# Redesigning a nanobody against a DUF1893 domain

The surface this nanobody covers lies near the C-terminus of a DUF1893 domain-containing protein from a Bacillota bacterium. It consists of two helical stretches and the loop between them, with hydrophobic side chains set among glutamates. All the structures and binding outcomes below come from computation, with nothing measured in a lab.

Target: MTDSEKAKELLEKGNYTLVLVSKDQIETDSLRGVHPLLNRMGKDYSSYSAADKVIGKGAAFLYILLKIKNVSCHIISKPALEIFRHYGIHVDYEKLVEHIYNHQKDGYCPVEEATSLVETPEEALPIIYETLKKLGEK

Starting nanobody: QVQLVESGGALVQPGGSLRLSCAASGFTLSNGLVRWYRQAPGKEREWVAGMLMRMGITSYEDSVKGRFTISRDDARNTVYLQMNSLKPEDTAVYYCNVAQKTKYWGQGTQVTVSS

Computed backbone of the complex, before any changes:
Amino acid sequence: MTDSEKAKELLEKGNYTLVLVSKDQIETDSLRGVHPLLNRMGKDYSSYSAADKVIGKGAAFLYILLKIKNVSCHIISKPALEIFRHYGIHVDYEKLVEHIYNHQKDGYCPVEEATSLVETPEEALPIIYETLKKLGEK
Amino acid sequence: QVQLVESGGALVQPGGSLRLSCAASGFTLSNGLVRWYRQAPGKEREWVAGMLMRMGITSYEDSVKGRFTISRDDARNTVYLQMNSLKPEDTAVYYCNVAQKTKYWGQGTQVTVSS
Repeated sequence: MTDSEKAKELLEKGNYTLVLVSKDQIETDSLRGVHPLLNRMGKDYSSYSAADKVIGKGAAFLYILLKIKNVSCHIISKPALEIFRHYGIHVDYEKLVEHIYNHQKDGYCPVEEATSLVETPEEALPIIYETLKKLGEK
Repeated sequence: QVQLVESGGALVQPGGSLRLSCAASGFTLSNGLVRWYRQAPGKEREWVAGMLMRMGITSYEDSVKGRFTISRDDARNTVYLQMNSLKPEDTAVYYCNVAQKTKYWGQGTQVTVSS
């Protein structure tokens, strides 16, 4: 069983939002949104495969910063897929959507909106932090 | 016609201040991502600061955080970069860039920090 297959299986069986696998090393997280990825910033995950639930453009940039090269997910947005393709990252997904929407579906997820015009991971990271900070300060 | 014009670049001493302006004509900045880039001689162009206009979110590259402030004047359709505590390593041509449906670049304005 590949690391990617292990990650997918654990994601489906557990109540997780992210699973990372490298051989016998397994990390899991249940935080929502981009938080599992943000909490891991500064680390090198280049040997890991990831299974995720929902990937927007912001999350795609964070995967690049973590150096993760194998990703699977249930839902990916078109902008996120374009980022993965631009950076040569393989992604296996069940469903492609135009954008990640907010809970009310009357607009985009705040991180999807904030990163819509962003072109690089280095620009994306501070914008994602400031977006989440602004939402928490409401 | 559609245009971005930077202004305010000058020669200043270390520790000095400048305010750069990026004025748009022919389109409104209201839904764009406004950025400042800089390019020193022999170096790659680098991102300095940005403002996501619709959400009012500002962001800064680490070496300028706390010294540079991006702000806006919607009545003048203009974004500013206030640069304080200037250092010789801030010497560069500063470019304004706006991303909306399409991308616009200004011509650049020279900032020189030298004693």

Numbering runs sequentially along each chain, rather than following an antibody scheme. Each mutant is built on and compared with the parent sequence, meaning the best design up to that point.

## 1. Gly32 to Tyr, Leu33 to Pro

Replacing Gly32 with Tyr and Leu33 with Pro sharply reduces predicted binding. In the parent, these CDR1 residues face the target's loop: Gly32 grazes Leu117, and Leu33 rests against Leu117 and Val118. The mutant cannot be placed reliably on the target. Proline shortens the hydrophobic side chain and constrains the backbone, while tyrosine adds bulk, so either could be responsible.

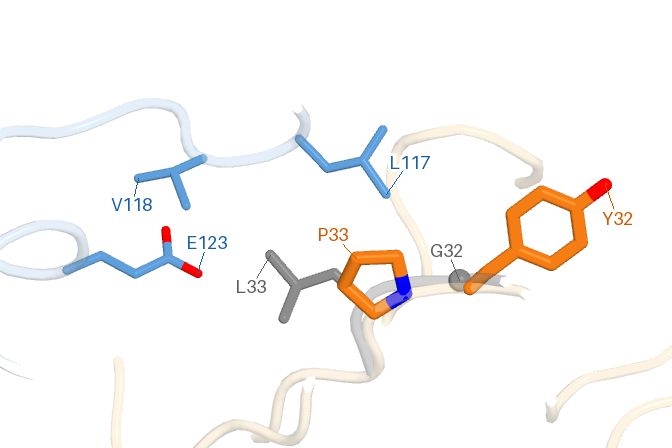
Leu33 to Pro and Gly32 to Tyr, overlaid on the parent's pose, with old side chains gray, new ones orange, and target residues Leu117, Val118 and Glu123 blue. Here and below, any dashes link polar atoms that lie close in one sampled model; the text follows the consensus of the predictions, so the two can differ.

## 2. Ile57 to Tyr

The Ile57 to Tyr mutant comes out far worse than the parent in the prediction. Ile57, in CDR2, lies against the target's Thr131, and with tyrosine there no dependable binding arrangement emerges. Since this is a lone replacement, I infer that the site suits a compact aliphatic group and cannot take a long aromatic ring in the existing orientation.

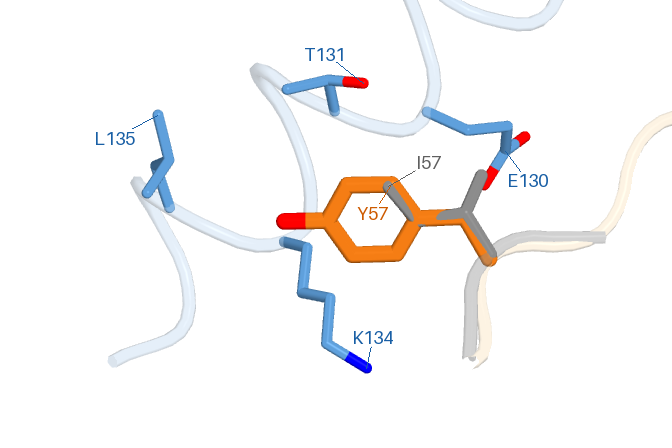
Ile57 to Tyr, overlaid on the parent's pose, beside target residues Glu130, Thr131, Lys134 and Leu135.

## 3. Leu33 to Ile, Lys103 to Arg

Following Leu33 to Ile and Lys103 to Arg, the nanobody is expected to bind much less tightly. The parent holds the target's loop with Leu33 on Leu117 and Val118, and with a salt bridge from Lys103 in CDR3 to Glu119. The mutant's position is too uncertain to assign contacts. Both replacements preserve chemical class, which suggests that shape matters at one or both sites: isoleucine branches closer to the backbone, and arginine has a broader charged tip.

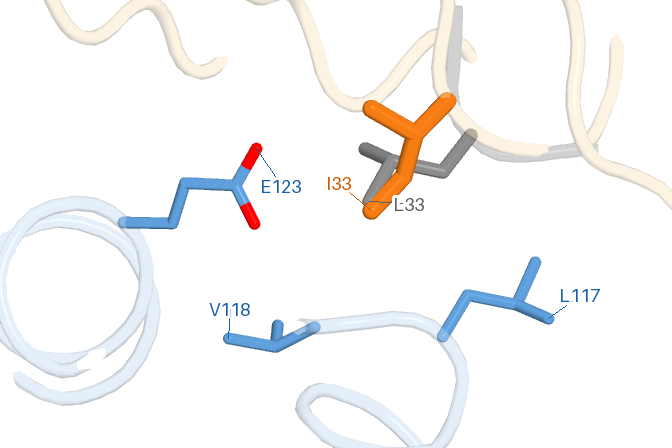
Leu33 to Ile near target residues Leu117, Val118 and Glu123.

## 4. Gly32 to Arg, Ser59 to Asp

The combined effect of Gly32 to Arg and Ser59 to Asp is a large drop in modelled binding. The parent's Gly32 brushes the target's Leu117 and Ser59 touches Pro126, whereas the mutant has no trustworthy placement. Aspartate would bring negative charge to a nonpolar ring near the target's Glu123, a plausible mismatch, but the arginine may also contribute.

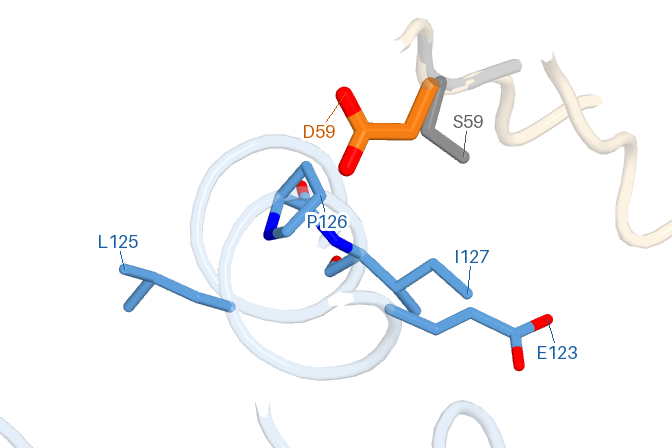
Ser59 to Asp, overlaid on the parent's pose, with target residues Glu123, Leu125, Pro126 and Ile127.

## 5. Gly32 to Ile, Gly56 to Asp

Against the parent, Gly32 to Ile with Gly56 to Asp is predicted to be much worse. The glycines only skim the target, Gly32 at Leu117 and Gly56 at Lys134. Aspartate might seem a natural partner for that lysine, yet the model finds no convincing complex. Losing glycine can restrict a loop's conformation, though these light contacts do not reveal what happens here.

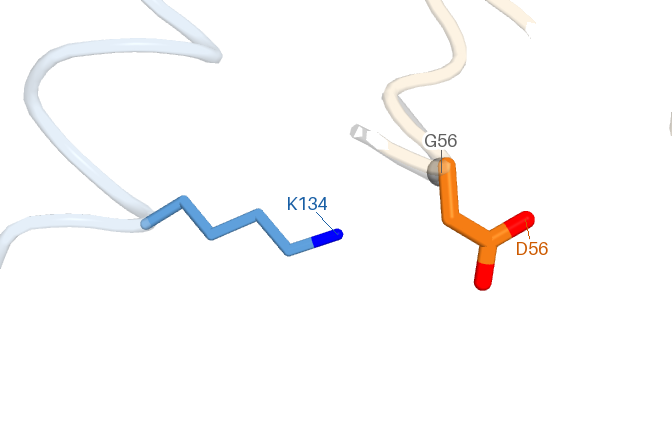
Gly56 to Asp beside the target's Lys134.

## 6. Thr58 to Glu

With Thr58 replaced by Glu, the nanobody is expected to bind about as tightly as the parent, which stays in place. Both side chains make only marginal contact with the target's Glu130. A new negative charge seems harmless here, probably because this CDR2 position points mostly away from the interface.

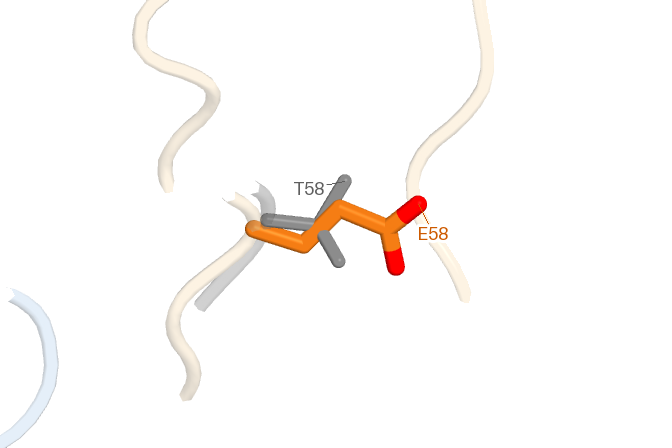
Thr58 to Glu, with no target residue near enough to show.

## 7. Gly32 to Ala, Arg35 to Tyr

Changing Gly32 to Ala and Arg35 to Tyr cuts computed binding heavily, and no reliable arrangement remains. Gly32 has just its glancing contact with the target's Leu117, but the parent's Arg35 hydrogen bonds to the Leu117 backbone and forms a salt bridge with Glu123. That makes the lost arginine the likelier cause, although this pair cannot separate the effects.

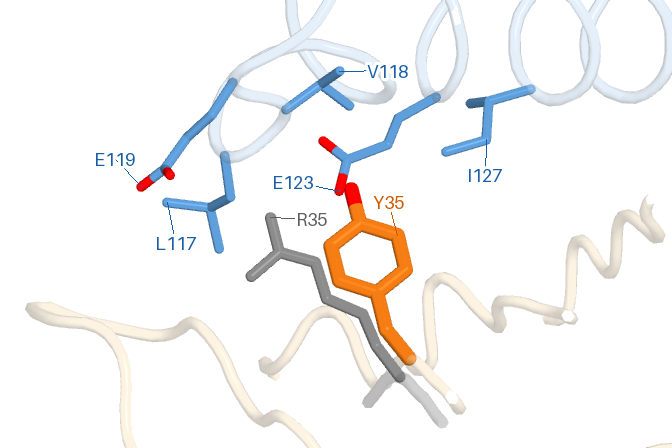
Arg35 to Tyr among target residues Leu117, Val118, Glu119, Glu123 and Ile127.

## 8. Ser30 to Asn, Thr58 to Val

The mutant carrying Ser30 to Asn and Thr58 to Val is predicted to be better, and becomes the parent sequence. Position 30 in CDR1 has no persistent target contact before or after, and Val58 grazes the target's Glu130 just as threonine does. The contacts do not explain the gain, and neither replacement can be credited alone.

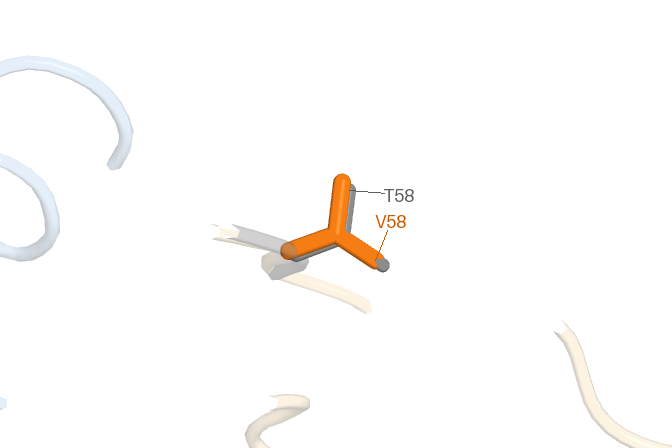
Thr58 to Val, with no target residue within drawing range.

## 9. Arg35 to Tyr

After Arg35 to Tyr on its own, the nanobody is expected to bind far more weakly. The parent's links to the target's Leu117 backbone and Glu123 give way to a complex that cannot be modelled with confidence. This time the replacement is isolated, so it is sufficient for the predicted loss. Arginine can donate hydrogen bonds and balance a carboxylate at once, and neutral tyrosine presumably cannot do both jobs.

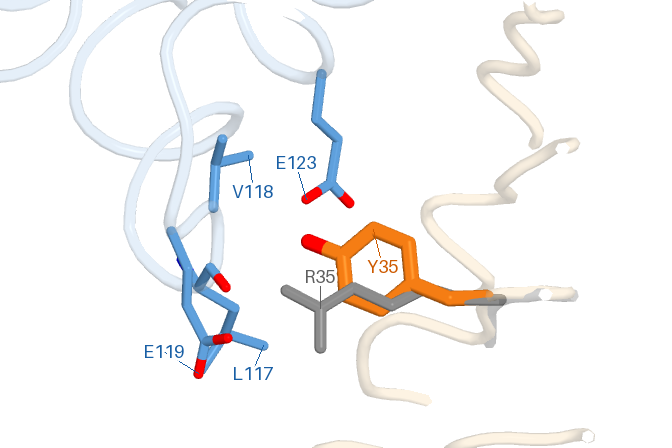
Arg35 to Tyr, overlaid on the parent's pose, facing target residues Leu117, Val118, Glu119 and Glu123.

## 10. Arg54 to Lys, Gly56 to Leu

Swapping Arg54 for Lys and Gly56 for Leu improves predicted binding, and both carry forward. Arg54 forms a salt bridge with the target's Glu113 in the starting design, but only brushes it in the current parent, and Lys54 makes no lasting contact. Position 56 goes from skimming the target's Lys134 to a backbone hydrogen bond with it, while the nanobody's Lys65 gains a salt bridge to Glu130. As these gains involve backbone and an unchanged residue, a small resettling of CDR2 seems plausible, driven by either replacement.

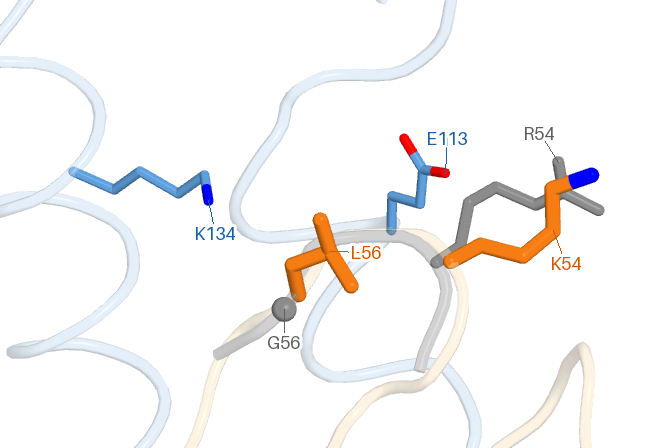
Gly56 to Leu and Arg54 to Lys, with target residues Glu113 and Lys134.

## 11. Leu33 to Ile, Met55 to Leu

Compared with the parent, Leu33 to Ile plus Met55 to Leu is computed to be far worse, with no credible placement. In the parent, Leu33 covers the target's Leu117 and Val118, while Met55 lies across Glu113 and Ala114 and makes a backbone hydrogen bond to Lys134. Ile33 also appears in mutant 3, making it a suspect, but branched leucine may also fit less well than flexible methionine.

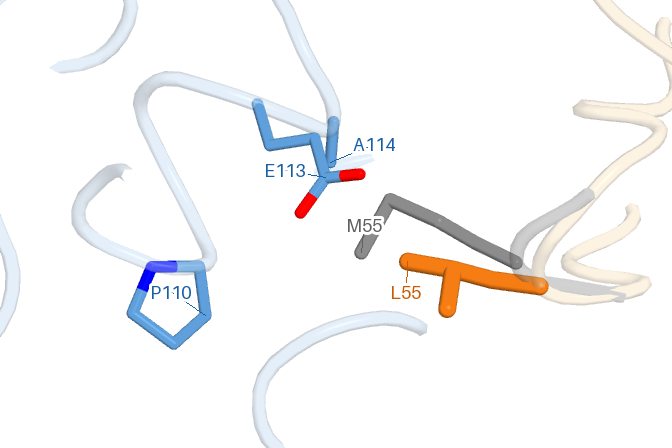
Met55 to Leu next to target residues Pro110, Glu113 and Ala114.

## 12. Leu33 to Trp, Val58 to Tyr

Following Leu33 to Trp and Val58 to Tyr, modelled binding is much weaker and the nanobody's position becomes uncertain. The parent's Leu33 sits on the target's Leu117 and Val118, whereas Val58 hardly reaches Glu130. Because position 58 tolerates glutamate, crowding by tryptophan is my first guess, though tyrosine is not cleared.

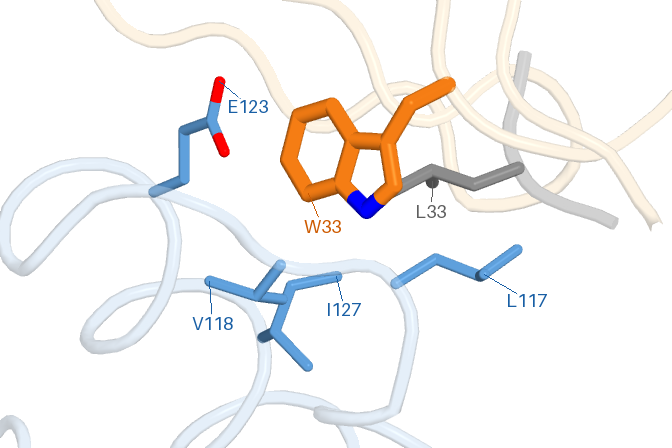
Leu33 to Trp with target residues Leu117, Val118, Glu123 and Ile127.

## 13. Leu52 to Ser, Ile57 to Tyr

Leu52 to Ser together with Ile57 to Tyr greatly reduces predicted binding. The nanobody adopts a different pose, in which Ser52 touches the target's Glu113 in place of leucine's contact with Ala114. Ile57 in the parent meets Glu130, Thr131 and Lys134; Tyr57 instead lies against Ala114, Ile127 and Glu130, hydrogen bonding to Thr131 and the Ile127 backbone.

The smaller serine may leave room for the ring, but apparently at the cost of the original fit. New hydrogen bonds are no guarantee of a better interface.

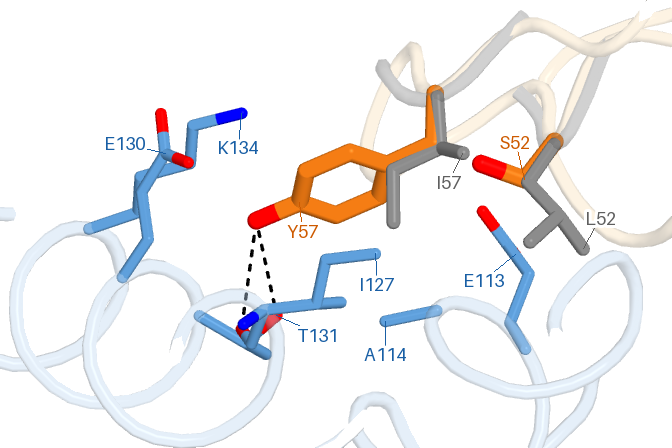
Ile57 to Tyr and Leu52 to Ser, with the parent overlaid on the new pose, among target residues Glu113, Ala114, Ile127, Glu130, Thr131 and Lys134.

## 14. Met55 to Gln

The Met55 to Gln mutant is predicted to be about equivalent, so the parent is kept. Glutamine retains the backbone hydrogen bond to the target's Lys134 but loses methionine's contacts with Glu113 and Ala114. The salt bridge from the nanobody's Lys65 to Glu130 also disappears. Those interactions appear dispensable, and a flexible side chain of similar length may be enough here.

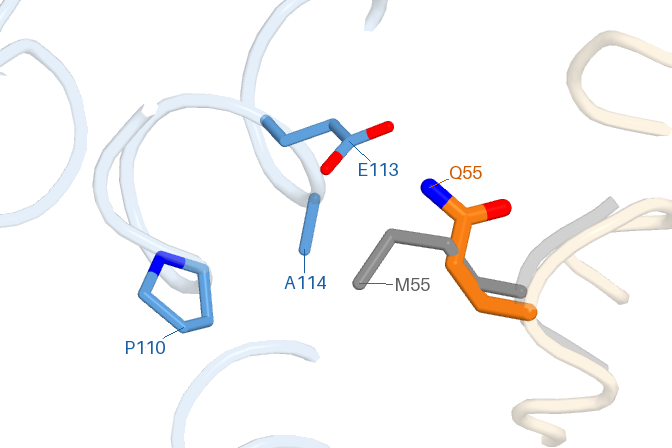
Met55 to Gln beside target residues Pro110, Glu113 and Ala114.

## 15. Ser59 to Tyr

With Ser59 replaced by Tyr, the nanobody is expected to bind much more tightly, and this becomes the parent sequence. Serine touches the target's Pro126 and Ile127; tyrosine keeps those contacts, extends along Glu123 and hydrogen bonds to it. The nanobody's Arg35 also settles against Glu123 and Met55 reaches Pro110, although the Lys65 salt bridge is lost.

The likely reason is that the ring covers nonpolar surface while its hydroxyl finds a carboxylate. The aspartate in mutant 4 is poorly suited to either role.

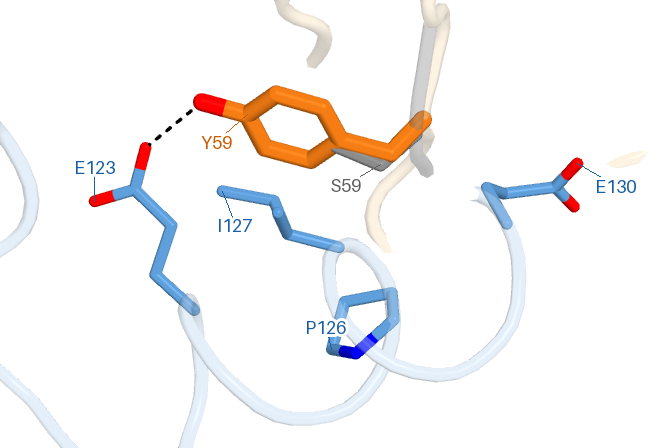
Ser59 to Tyr against target residues Glu123, Pro126, Ile127 and Glu130.

## 16. Gly32 to Lys, Leu56 to Gln

Replacing Gly32 with Lys and Leu56 with Gln lowers computed binding, so neither is kept. Position 32 loses its faint contact with the target's Leu117, and Gln56 skims Lys134 just as leucine does in this parent. Such small differences do not explain the decline.

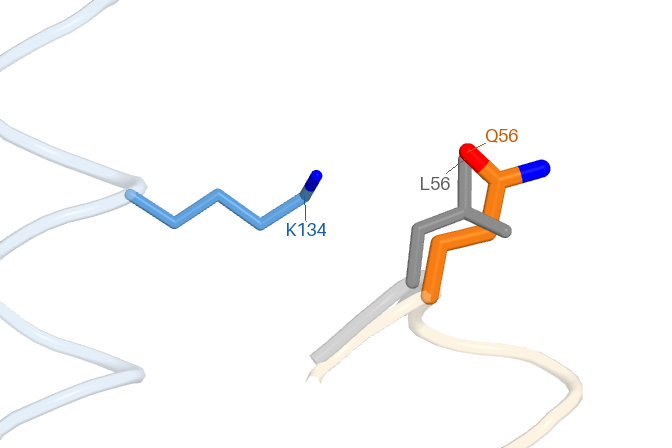
Leu56 to Gln near the target's Lys134.

## The resulting design

The best design overall is mutant 15, with a confidently modelled interface and predicted binding far better than the start. It carries Ser30 to Asn, Arg54 to Lys, Gly56 to Leu, Thr58 to Val and Ser59 to Tyr.

Final nanobody: QVQLVESGGALVQPGGSLRLSCAASGFTLNNGLVRWYRQAPGKEREWVAGMLMKMLIVYYEDSVKGRFTISRDDARNTVYLQMNSLKPEDTAVYYCNVAQKTKYWGQGTQVTVSS

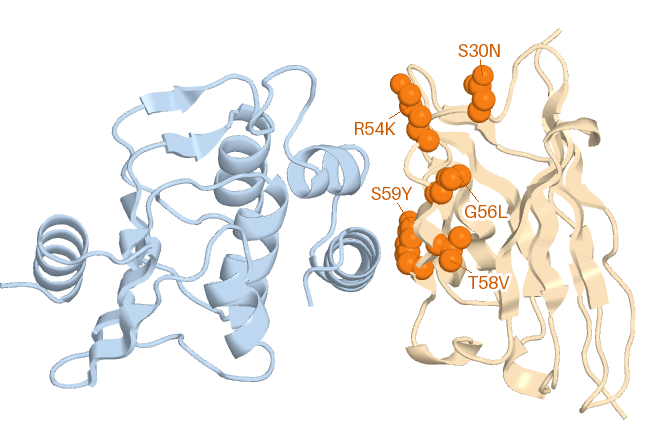
The final complex, with the target pale blue, the nanobody pale orange and side chains that differ from the start as orange spheres.

## What this target wants from a binder

The predictions favor concentrating on the target's Glu123, Pro126 and Ile127. On the nanobody, that means Arg35 to pair with Glu123 and hydrogen bond to the Leu117 backbone, plus Tyr59 to combine nonpolar contact with a hydrogen bond. Framework Trp47 covers Glu123 and Pro126 too, though it is never varied.

Around that center, the models favor aliphatic side chains: Leu33 on the target's Leu117, Leu52 on Ala114, and Ile57 on Thr131 and Lys134. Lys103 supplies a positive charge for the target's Glu119. Nanobody positions 55 and 58 are more forgiving, accepting glutamine and glutamate respectively.

The clearest replacements to avoid are tyrosine at nanobody positions 35 and 57. Every mutant altering Gly32 or Leu33 is also predicted to be worse, though each includes a second replacement. Added bulk is favored at position 59, where the ring finds surface to cover and the hydroxyl finds a partner.